User: The target is a PAAR repeat-containing protein from Burkholderiaceae: MMVRQVIVVGDTLAPHGGTVVTGSNTDIVDGKPISRKGDTVECSEHGTQTISEGDGTGMISGSPVALHGHRVTCGCTLVSRNATLSMP

The starting nanobody, numbered sequentially along its chain, is: EVQLVESGGGLVQAGGSLRLSCAASGFTFSDYQMGWYRQAPGKQRVVVASILTGGFTLYPDSVKGRFTISRDNAKNTVYLQMNSLKPEDTAVYYCAKVWWEGGETQYHWGQGTQVTVSS

Computed backbone of the complex, before any changes:
């Protein structure tokens, strides 16, 4: 069983700021949709970007779950609010 | 019509165990996150376990290591195994279907089952 710091809608980007915009409509963590590789973010400097990394050992609706420190297409990194998942 | 029917509650001594079940119908069970919530007298209903469509689980610190949520998609049933029970776990326990719609979290609740933990 692994504990992962996951990304949800509303989480932020570093170093430029911004927010995660999309996630799964059927998987809710800390009151917000969980985000995956391929979900949309708004980077404060680069505009609309896509989450480009995910953890392939954890699939949400067929896409790897996005974790703290994973990158988006502009090179920024995702910052988790400390929401965590455990895998069976 | 969505229906959630909890069972397995009862009276148990501190340190004991109970297993709750929730039979689901009226929706495609495997497509939805499910959760267990509890409400103690005079308190708000709070989450104690969640299980996502991919099998990932979430627990608040107050029950982590003691409670285990699981699901059987073939039987349309979600379970809560509660171990090392404490008097502060006394509450009505609710099964819930949980999803995101219209920019907010949506719930469909079961009727609840009482769990009472004596010292």
């Amino acid at each position: 069983m692994m504990v992962r710091q996951v990304i949800v809608v509303g989480d932020t980007l570093a170093p430029h700021g911004g927010t995660v915009v999309t996630g799964s409509n059927t998987d809710i963590v800390d009151g917000k949709p969980i985000s995956r590789k391929g979900d949309t973010v708004e980077c404060s400097e680069h505009g609309t970007q896509t989450i480009s990394e995910g953890d392939g050992t954890g699939m949400i609706s067929g896409s790897p779950v996005a974790l703290h420190g994973h990158r988006v297409t502009c090179g920024c990194t995702l910052v988790s609010r400390n929401a965590t998942l455990s895998m069976p | 019509e969505v229906q959630l029917v909890e069972s397995g509650g009862g009276l148990v001594q501190a340190g004991g165990s109970l297993r709750l079940s929730c039979a689901a119908s009226g929706f495609t069970f495997s497509d939805y996150q499910m959760g267990w919530y509890r409400q103690a007298p005079g308190k708000q209903r709070v989450v104690v376990a969640s299980i996502l469509t991919g099998g990932f689980t979430l627990y608040p610190d107050s029950v982590k290591g003691r409670f285990t949520i699981s699901r059987d998609n073939a039987k349309n049933t979600v379970y809560l195994q509660m171990n090392s029970l404490k008097p502060e776990d006394t509450a009505v326990y609710y099964c819930a279907k949980v999803w995101w719609e219209g920019g907010e979290t949506q719930y469909h609740w079961g009727q609840g089952t009482q769990v009472t933990v004596s010292s």

All structures and binding outcomes here are computed, with no experiment behind them.

The first step mutates binder Gly54 to Gln and Leu58 to Tyr in CDR2. Gly54 grazes target Met59, and Leu58 rests against target Leu85. What happens?

Model: Predicted binding is essentially unchanged, so the starting design remains the running best. Gln54 stays peripheral, while Tyr58 hydrogen-bonds to the target's Ile28 backbone and meets its Val29 and Thr84. Binder Phe56 loses target Ile60, so gains and losses may cancel.

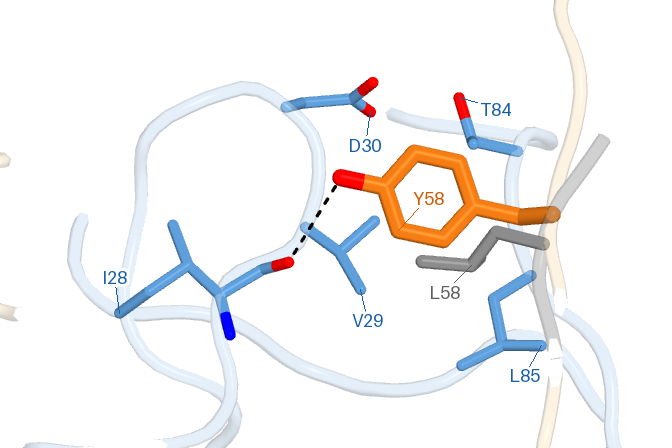
Leu58 to Tyr, with the old side chain gray, the new one orange, and target residues including Ile28, Val29 and Leu85 blue. Each close-up shows one of several predicted models, with close polar atoms joined by dashes; the text follows the consensus of the predictions, so the two can differ.

User: What about Gln33 to Lys in CDR1 with Trp100 to Met in CDR3? Gln33 hydrogen-bonds to the target backbone at Thr26 and Ile28. Trp100 shares a backbone bond with target Asn25 and covers its Ile28, Lys32 and Pro33.

Model: The pair is predicted to impair binding and is dropped. No reliable bound arrangement emerges, so contacts cannot show which mutation is responsible.

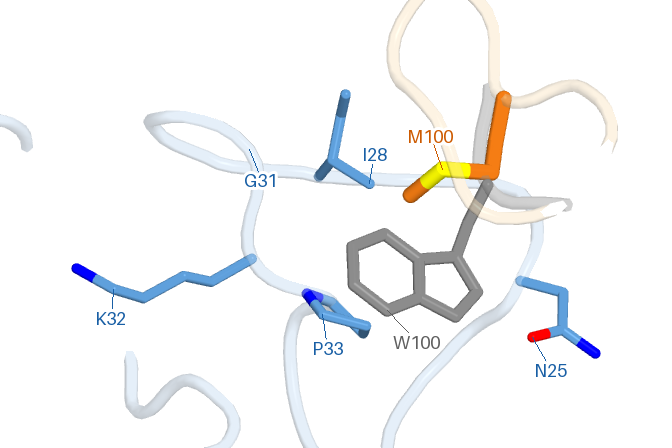
Trp100 to Met near target Asn25, Ile28, Lys32 and Pro33.

User: And Trp100 to Met alone, at that same patch?

Model: Predicted affinity increases, making this the running best. Met100 keeps only target Ile28 and Pro33, while binder Phe56 and Leu58 gain target Val6. The contacts do not clearly explain the benefit, but the result implicates Lys33 in the previous step.

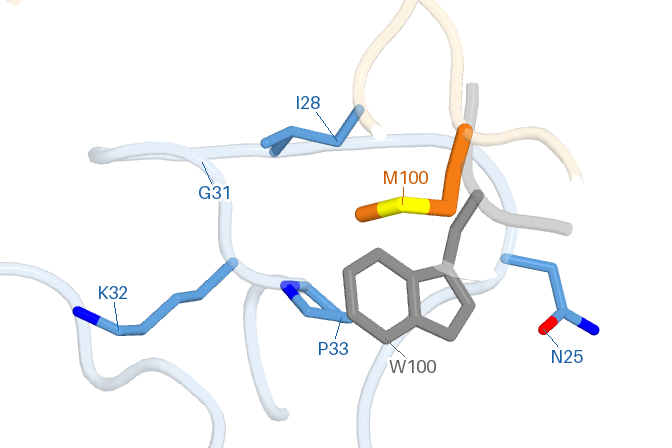
Trp100 to Met beside target Asn25, Ile28 and Pro33.

User: Next are Gln33 to Ile and Thr53 to Asn. Gln33 bonds to the backbone of target Ile28, and Thr53 bonds to target Asp27 through both backbone and side chain.

Model: Predicted binding is much weaker, with no dependable placement, and neither mutation is kept. Isoleucine's side chain cannot hydrogen-bond, and asparagine may fit Asp27 poorly, though their effects cannot be separated.

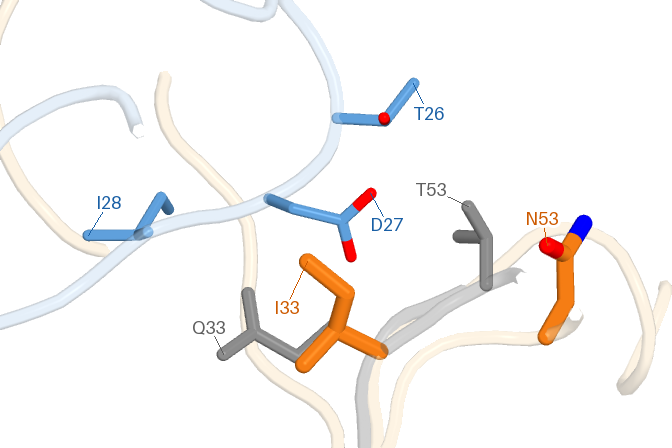
Gln33 to Ile and Thr53 to Asn, overlaid on the earlier pose by target Thr26, Asp27 and Ile28.

User: How do Thr53 to Ser and Tyr59 to Ser fare? Thr53 holds target Asp27, while Tyr59 pairs backbones with target Ser86 and leans on target Pro88.

Model: They underperform in silico and are discarded. The serines preserve the hydrogen bonds but lose the packing against Asp27 and Pro88. This suggests that threonine's methyl group, tyrosine's ring or both supply useful contact surface.

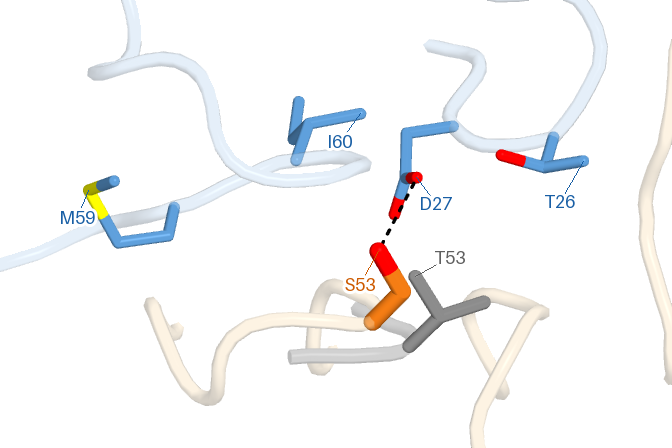
Thr53 to Ser near target Thr26, Asp27, Met59 and Ile60.

User: Consider Tyr59 to Arg with Thr105 to Asp. Tyr59 lies along target Ser86 and Pro88, and Thr105 in CDR3 touches target Ile28.

Model: This is computed to be strongly unfavorable, so the running best stands. The binder's position is uncertain. Placing charges beside nonpolar Pro88 and Ile28 could be costly, but neither mutation is isolated.

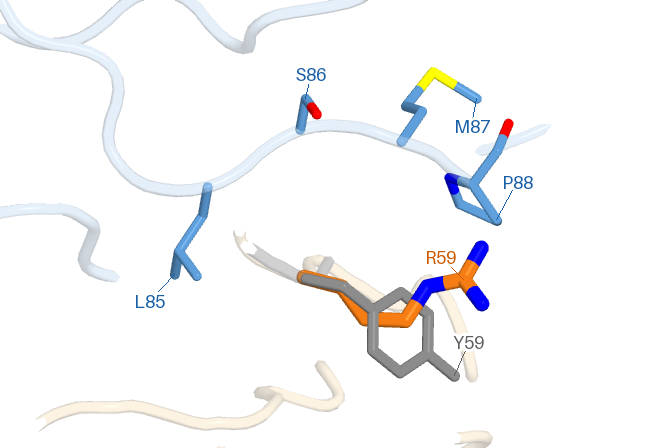
Tyr59 to Arg, superimposed on the earlier pose beside target Leu85 through Pro88.

User: What of Ser50 to Trp in CDR2 and Met100 to Leu? Ser50 just reaches target Leu85, and Met100 sits against target Ile28 and Pro33.

Model: Predicted affinity stays about level, and neither is carried forward. Trp50 contacts target Val29, Asp30 and Leu85, and Leu100 meets target Asn25 and Ile28. Binder Val47 and Leu58 lose Leu85, so the large ring may simply replace existing packing.

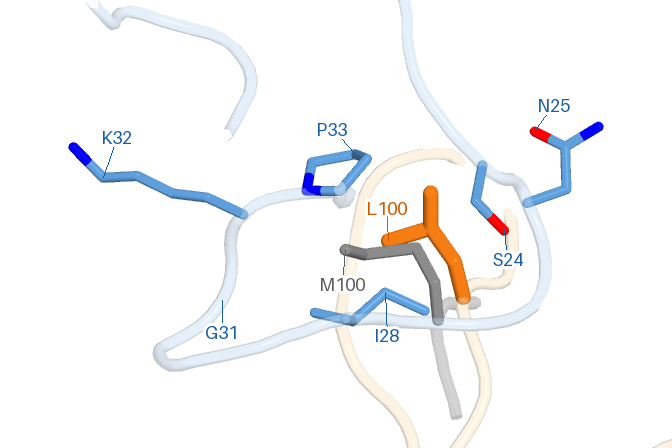
Met100 to Leu near target Asn25, Ile28 and Pro33.

User: Now take Thr53 to Lys and Leu58 to Ser. Thr53 bonds to target Asp27, and Leu58 touches target Val6, Leu85, Ser86 and Met87.

Model: Predicted affinity decreases sharply, and the pair is set aside. No convincing complex forms in the model. Although lysine complements aspartate's charge, it may be too long to reproduce threonine's close hydrogen bond, and Ser58 could also contribute.

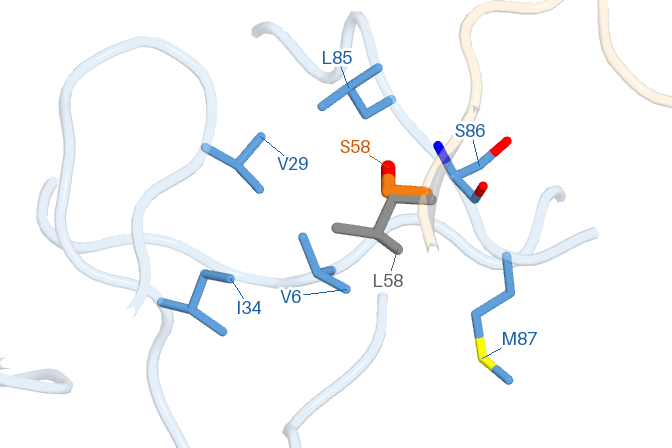
Leu58 to Ser, laid onto the earlier pose near target Val6, Leu85, Ser86 and Met87.

User: What follows from Leu52 to Phe with Leu58 to Gly? Leu52 in CDR2 contacts target Asp27 and Ile34, while Leu58 lies against target Val6 and Leu85 through Met87.

Model: The pair outperforms in silico and becomes the running best. Phe52 keeps leucine's partners and adds target Val29, Gly58 only brushes Leu85 and Ser86, and binder Phe56 regains target Ile60. The ring may fill this hydrophobic patch better while glycine makes room, but neither can be credited alone.

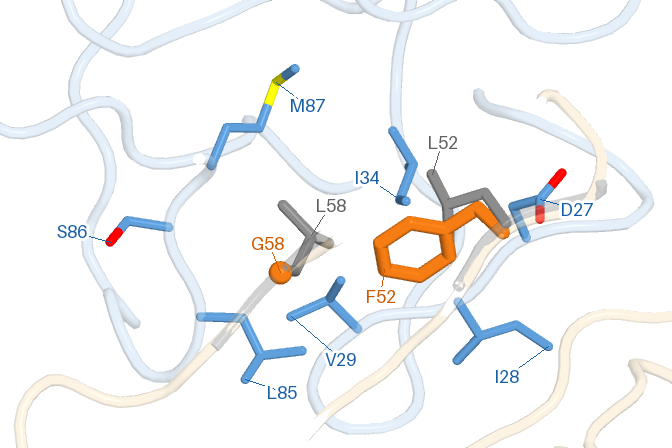
Leu52 to Phe and Leu58 to Gly among target Asp27, Val29, Ile34 and Leu85.

User: How about Phe56 to Ile with Thr105 to Val? Phe56 in CDR2 nestles among target Gly58, Ile60, Val65 and Met87. Thr105 touches target Ile28 and bonds to the target's Gly31 backbone.

Model: Together they are predicted to impair binding severely and are not kept. Ile56 retains the same neighbors, while Val105 touches Ile28 and Gly31 without the hydrogen bond. Losing either the ring or the hydroxyl could matter.

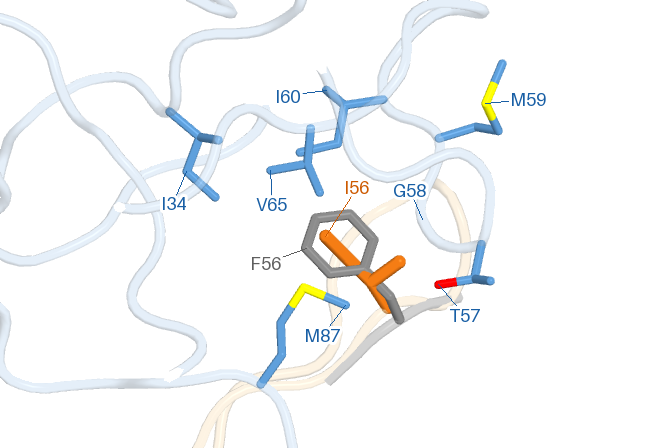
Phe56 to Ile among target Gly58, Ile60, Val65 and Met87.

User: What does Phe56 to Ile do alone in that pocket?

Model: Predicted binding is weaker, so Phe56 stays. Ile56 reaches the same residues plus target Met59, suggesting that aromatic shape matters more than having extra neighbors. The milder decline implies that Val105 added to the previous loss.

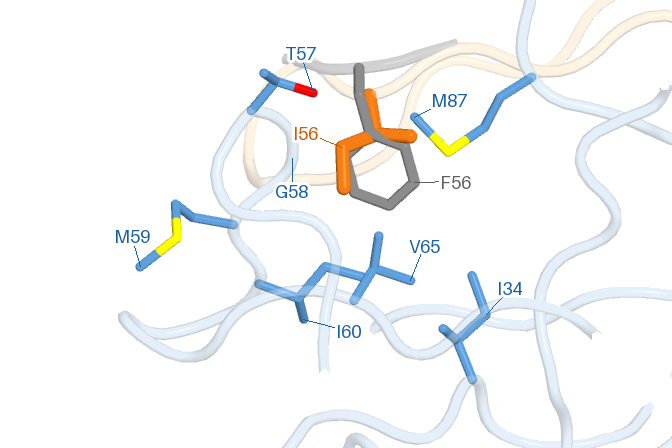
Phe56 to Ile beside target Gly58, Met59, Ile60, Val65 and Met87.

User: Next come Glu104 to Arg and Thr105 to Glu in CDR3. Glu104 has no consistent partner, and Thr105 engages target Ile28 and Gly31.

Model: Predicted binding is stronger, and both join the running best. Glu105 keeps the bond to Gly31's backbone and lies against both target residues, while binder Val98 gains Ile28. Arg104 makes no lasting contact. Glutamate's longer chain may combine bonding with extra packing, though an indirect effect of Arg104 remains possible.

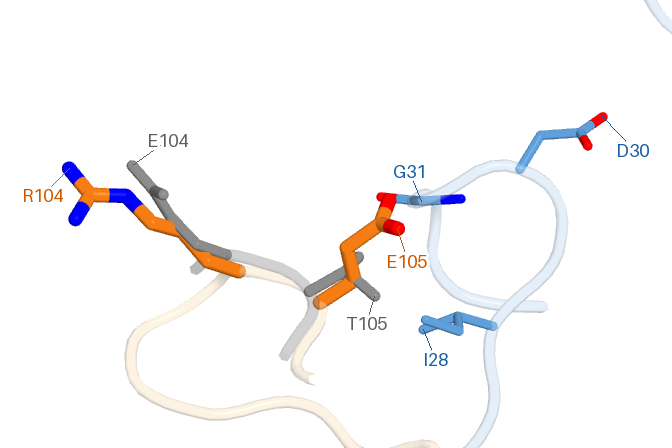
Thr105 to Glu and Glu104 to Arg near target Ile28, Asp30 and Gly31.

User: What about Phe52 to Leu with Gly58 to His? Phe52 covers target Asp27, Val29 and Ile34, and binder Gly58 skims target Leu85 and Ser86.

Model: This underperforms greatly in silico and is dropped. Leu52 trades Val29 for target Ile60 and Leu85, and His58 makes only glancing contacts. The binder shifts, separating its Val47 from target Leu85 and its Tyr59 from target Ser86 and Pro88, which plausibly explains the loss.

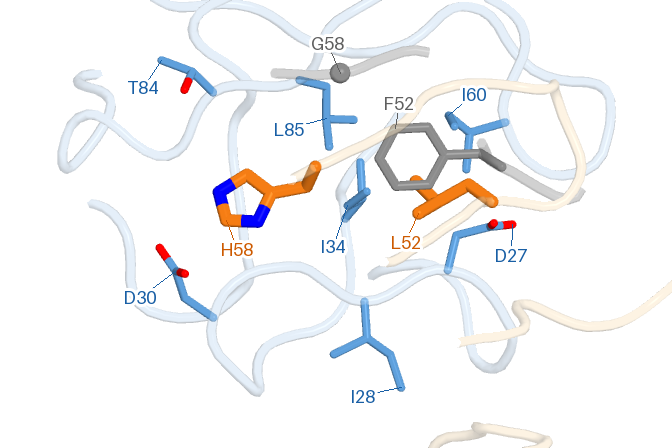
Phe52 to Leu and Gly58 to His near target Asp27, Ile34, Ile60 and Leu85.

User: And Phe52 to Tyr, where the ring meets target Asp27, Val29 and Ile34?

Model: Predicted affinity decreases steeply, so Phe52 remains. Tyr52 adds target Ile60 and Leu85, but the binder moves and its Val47 and Tyr59 again lose their partners. The added hydroxyl probably cannot be accommodated in this largely nonpolar site without that shift.

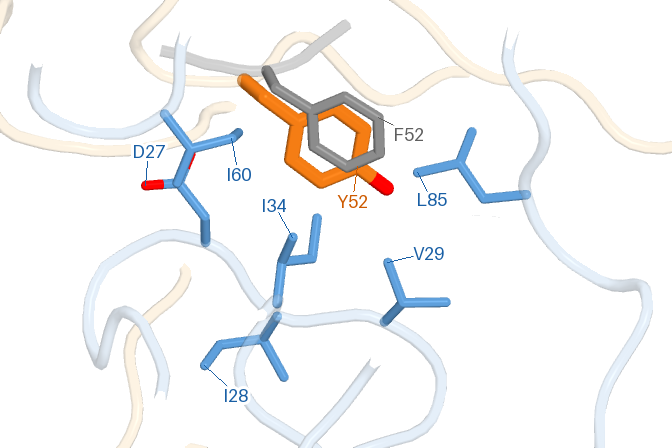
Phe52 to Tyr among target Asp27, Val29, Ile34, Ile60 and Leu85.

User: Glu105 rests on target Ile28 and bonds to the target's Gly31 backbone. How does Glu105 to Ile fare?

Model: The mutation is computed to be highly unfavorable and is discarded. Ile105 still touches both residues but loses the hydrogen bond. As with valine, nonpolar contact seems a poor substitute for a polar group here.

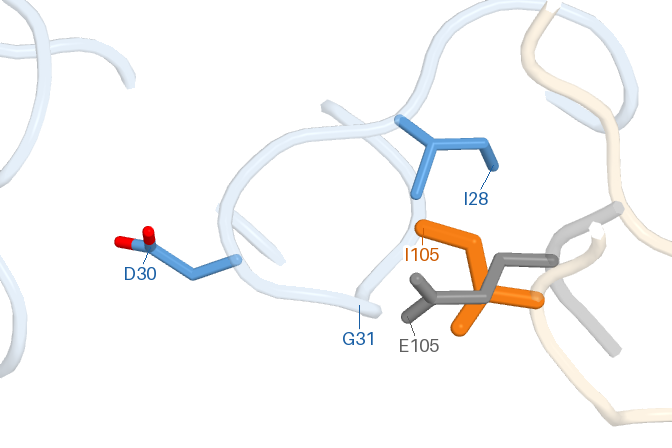
Glu105 to Ile beside target Ile28, Asp30 and Gly31.

User: Consider Gln33 to Asp with Phe52 to Leu. Gln33 bonds to the target's Ile28 backbone, and Phe52 contacts target Asp27, Val29 and Ile34.

Model: Predicted binding is far weaker, with no trustworthy arrangement, and the running best holds. Aspartate is shorter than glutamine, lacks its hydrogen-bond donor and may be repelled by Asp27. Losing the Phe52 ring could also contribute.

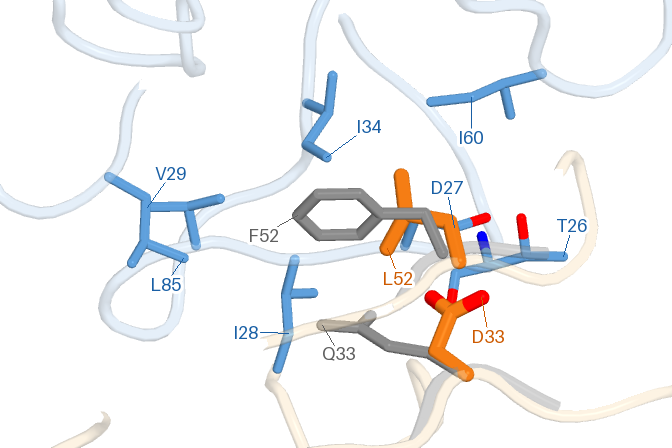
Phe52 to Leu and Gln33 to Asp, overlaid on the earlier pose near target Asp27, Ile28, Val29 and Ile34.

User: What does Thr57 to Phe do? This CDR2 threonine lightly contacts target Ser86, Met87 and Pro88.

Model: It is predicted to impair binding, so Thr57 stays. Phe57 presses against all of these and target Met1, and pairs backbones with Ser86. However, the binder shifts and its Val47 and Tyr59 disengage, so the new contacts apparently displace better ones.

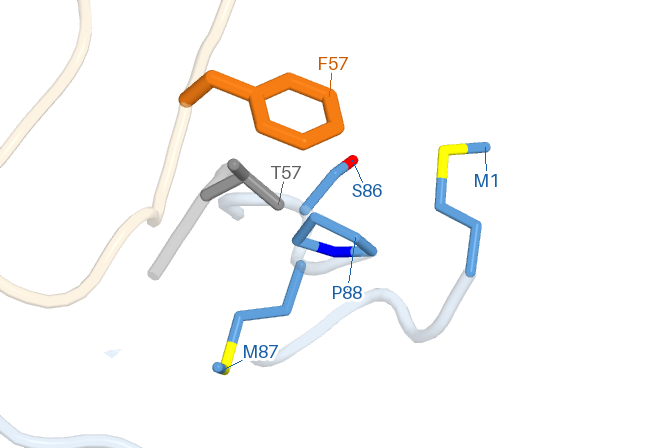
Thr57 to Phe beside target Met1, Ser86, Met87 and Pro88.

User: How about Tyr59 to Met with Glu105 to His? Tyr59 holds target Ser86 and Pro88, and Glu105 holds target Ile28 and Gly31.

Model: The pair underperforms by a wide margin in silico and is not kept. The model cannot place the binder reliably, so contacts offer no explanation, though both mutations alter established contact points.

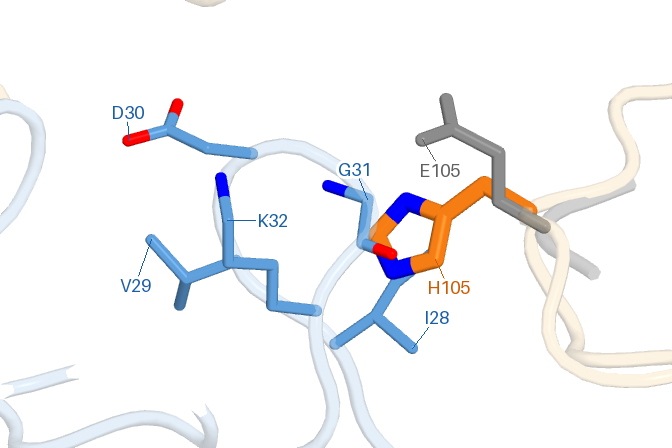
Glu105 to His, superimposed on the earlier pose near target Ile28 through Lys32.

User: Which design is best overall, and what does this target want?

Model: The best design carries Leu52 to Phe, Leu58 to Gly, Trp100 to Met, Glu104 to Arg and Thr105 to Glu. Its interface is confidently modelled, and its predicted binding is far stronger than the starting design's: EVQLVESGGGLVQAGGSLRLSCAASGFTFSDYQMGWYRQAPGKQRVVVASIFTGGFTGYPDSVKGRFTISRDNAKNTVYLQMNSLKPEDTAVYYCAKVWMEGGREQYHWGQGTQVTVSS

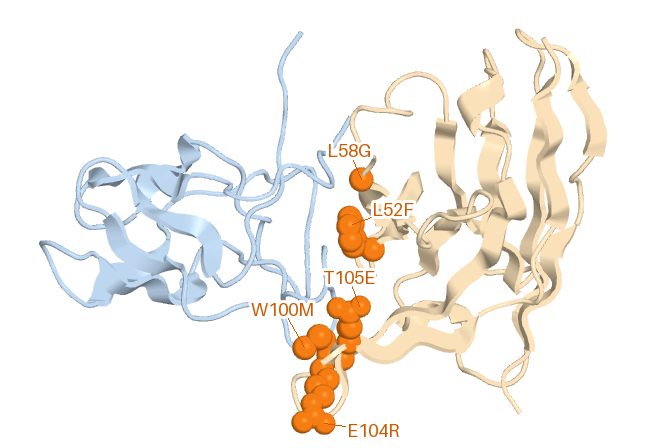
The whole final complex, with the target pale blue, the binder pale orange and the mutated side chains as orange spheres.

The predictions favor a binder that holds both the target loop around Asp27 to Gly31 and the target's Leu85 to Pro88 stretch. At the loop, they favor polar binder side chains with the reach to hydrogen-bond: Gln33 to the Ile28 backbone, Thr53 to Asp27 and Glu105 to the Gly31 backbone. Binder Val98 and Met100 add nonpolar cover for target Ile28, with methionine preferred to tryptophan.

Phenylalanine suits the hydrophobic patches. Binder Phe52, accompanied by glycine at 58, meets target Val29 and Ile34, and binder Phe56 meets target Ile60, Val65 and Met87. Binder Tyr59 and framework residues Val47 and Lys64 secure the Leu85 to Pro88 stretch through packing and hydrogen bonds.

On the binder, the predictions argue against tyrosine at 52, isoleucine at 56, phenylalanine at 57 and nonpolar branched residues at 105. Replacing Gln33 or Thr53 also looks unfavorable, although that evidence comes from paired mutations. Extra contacts are not predicted to help when they pull binder Val47 and Tyr59 off the target.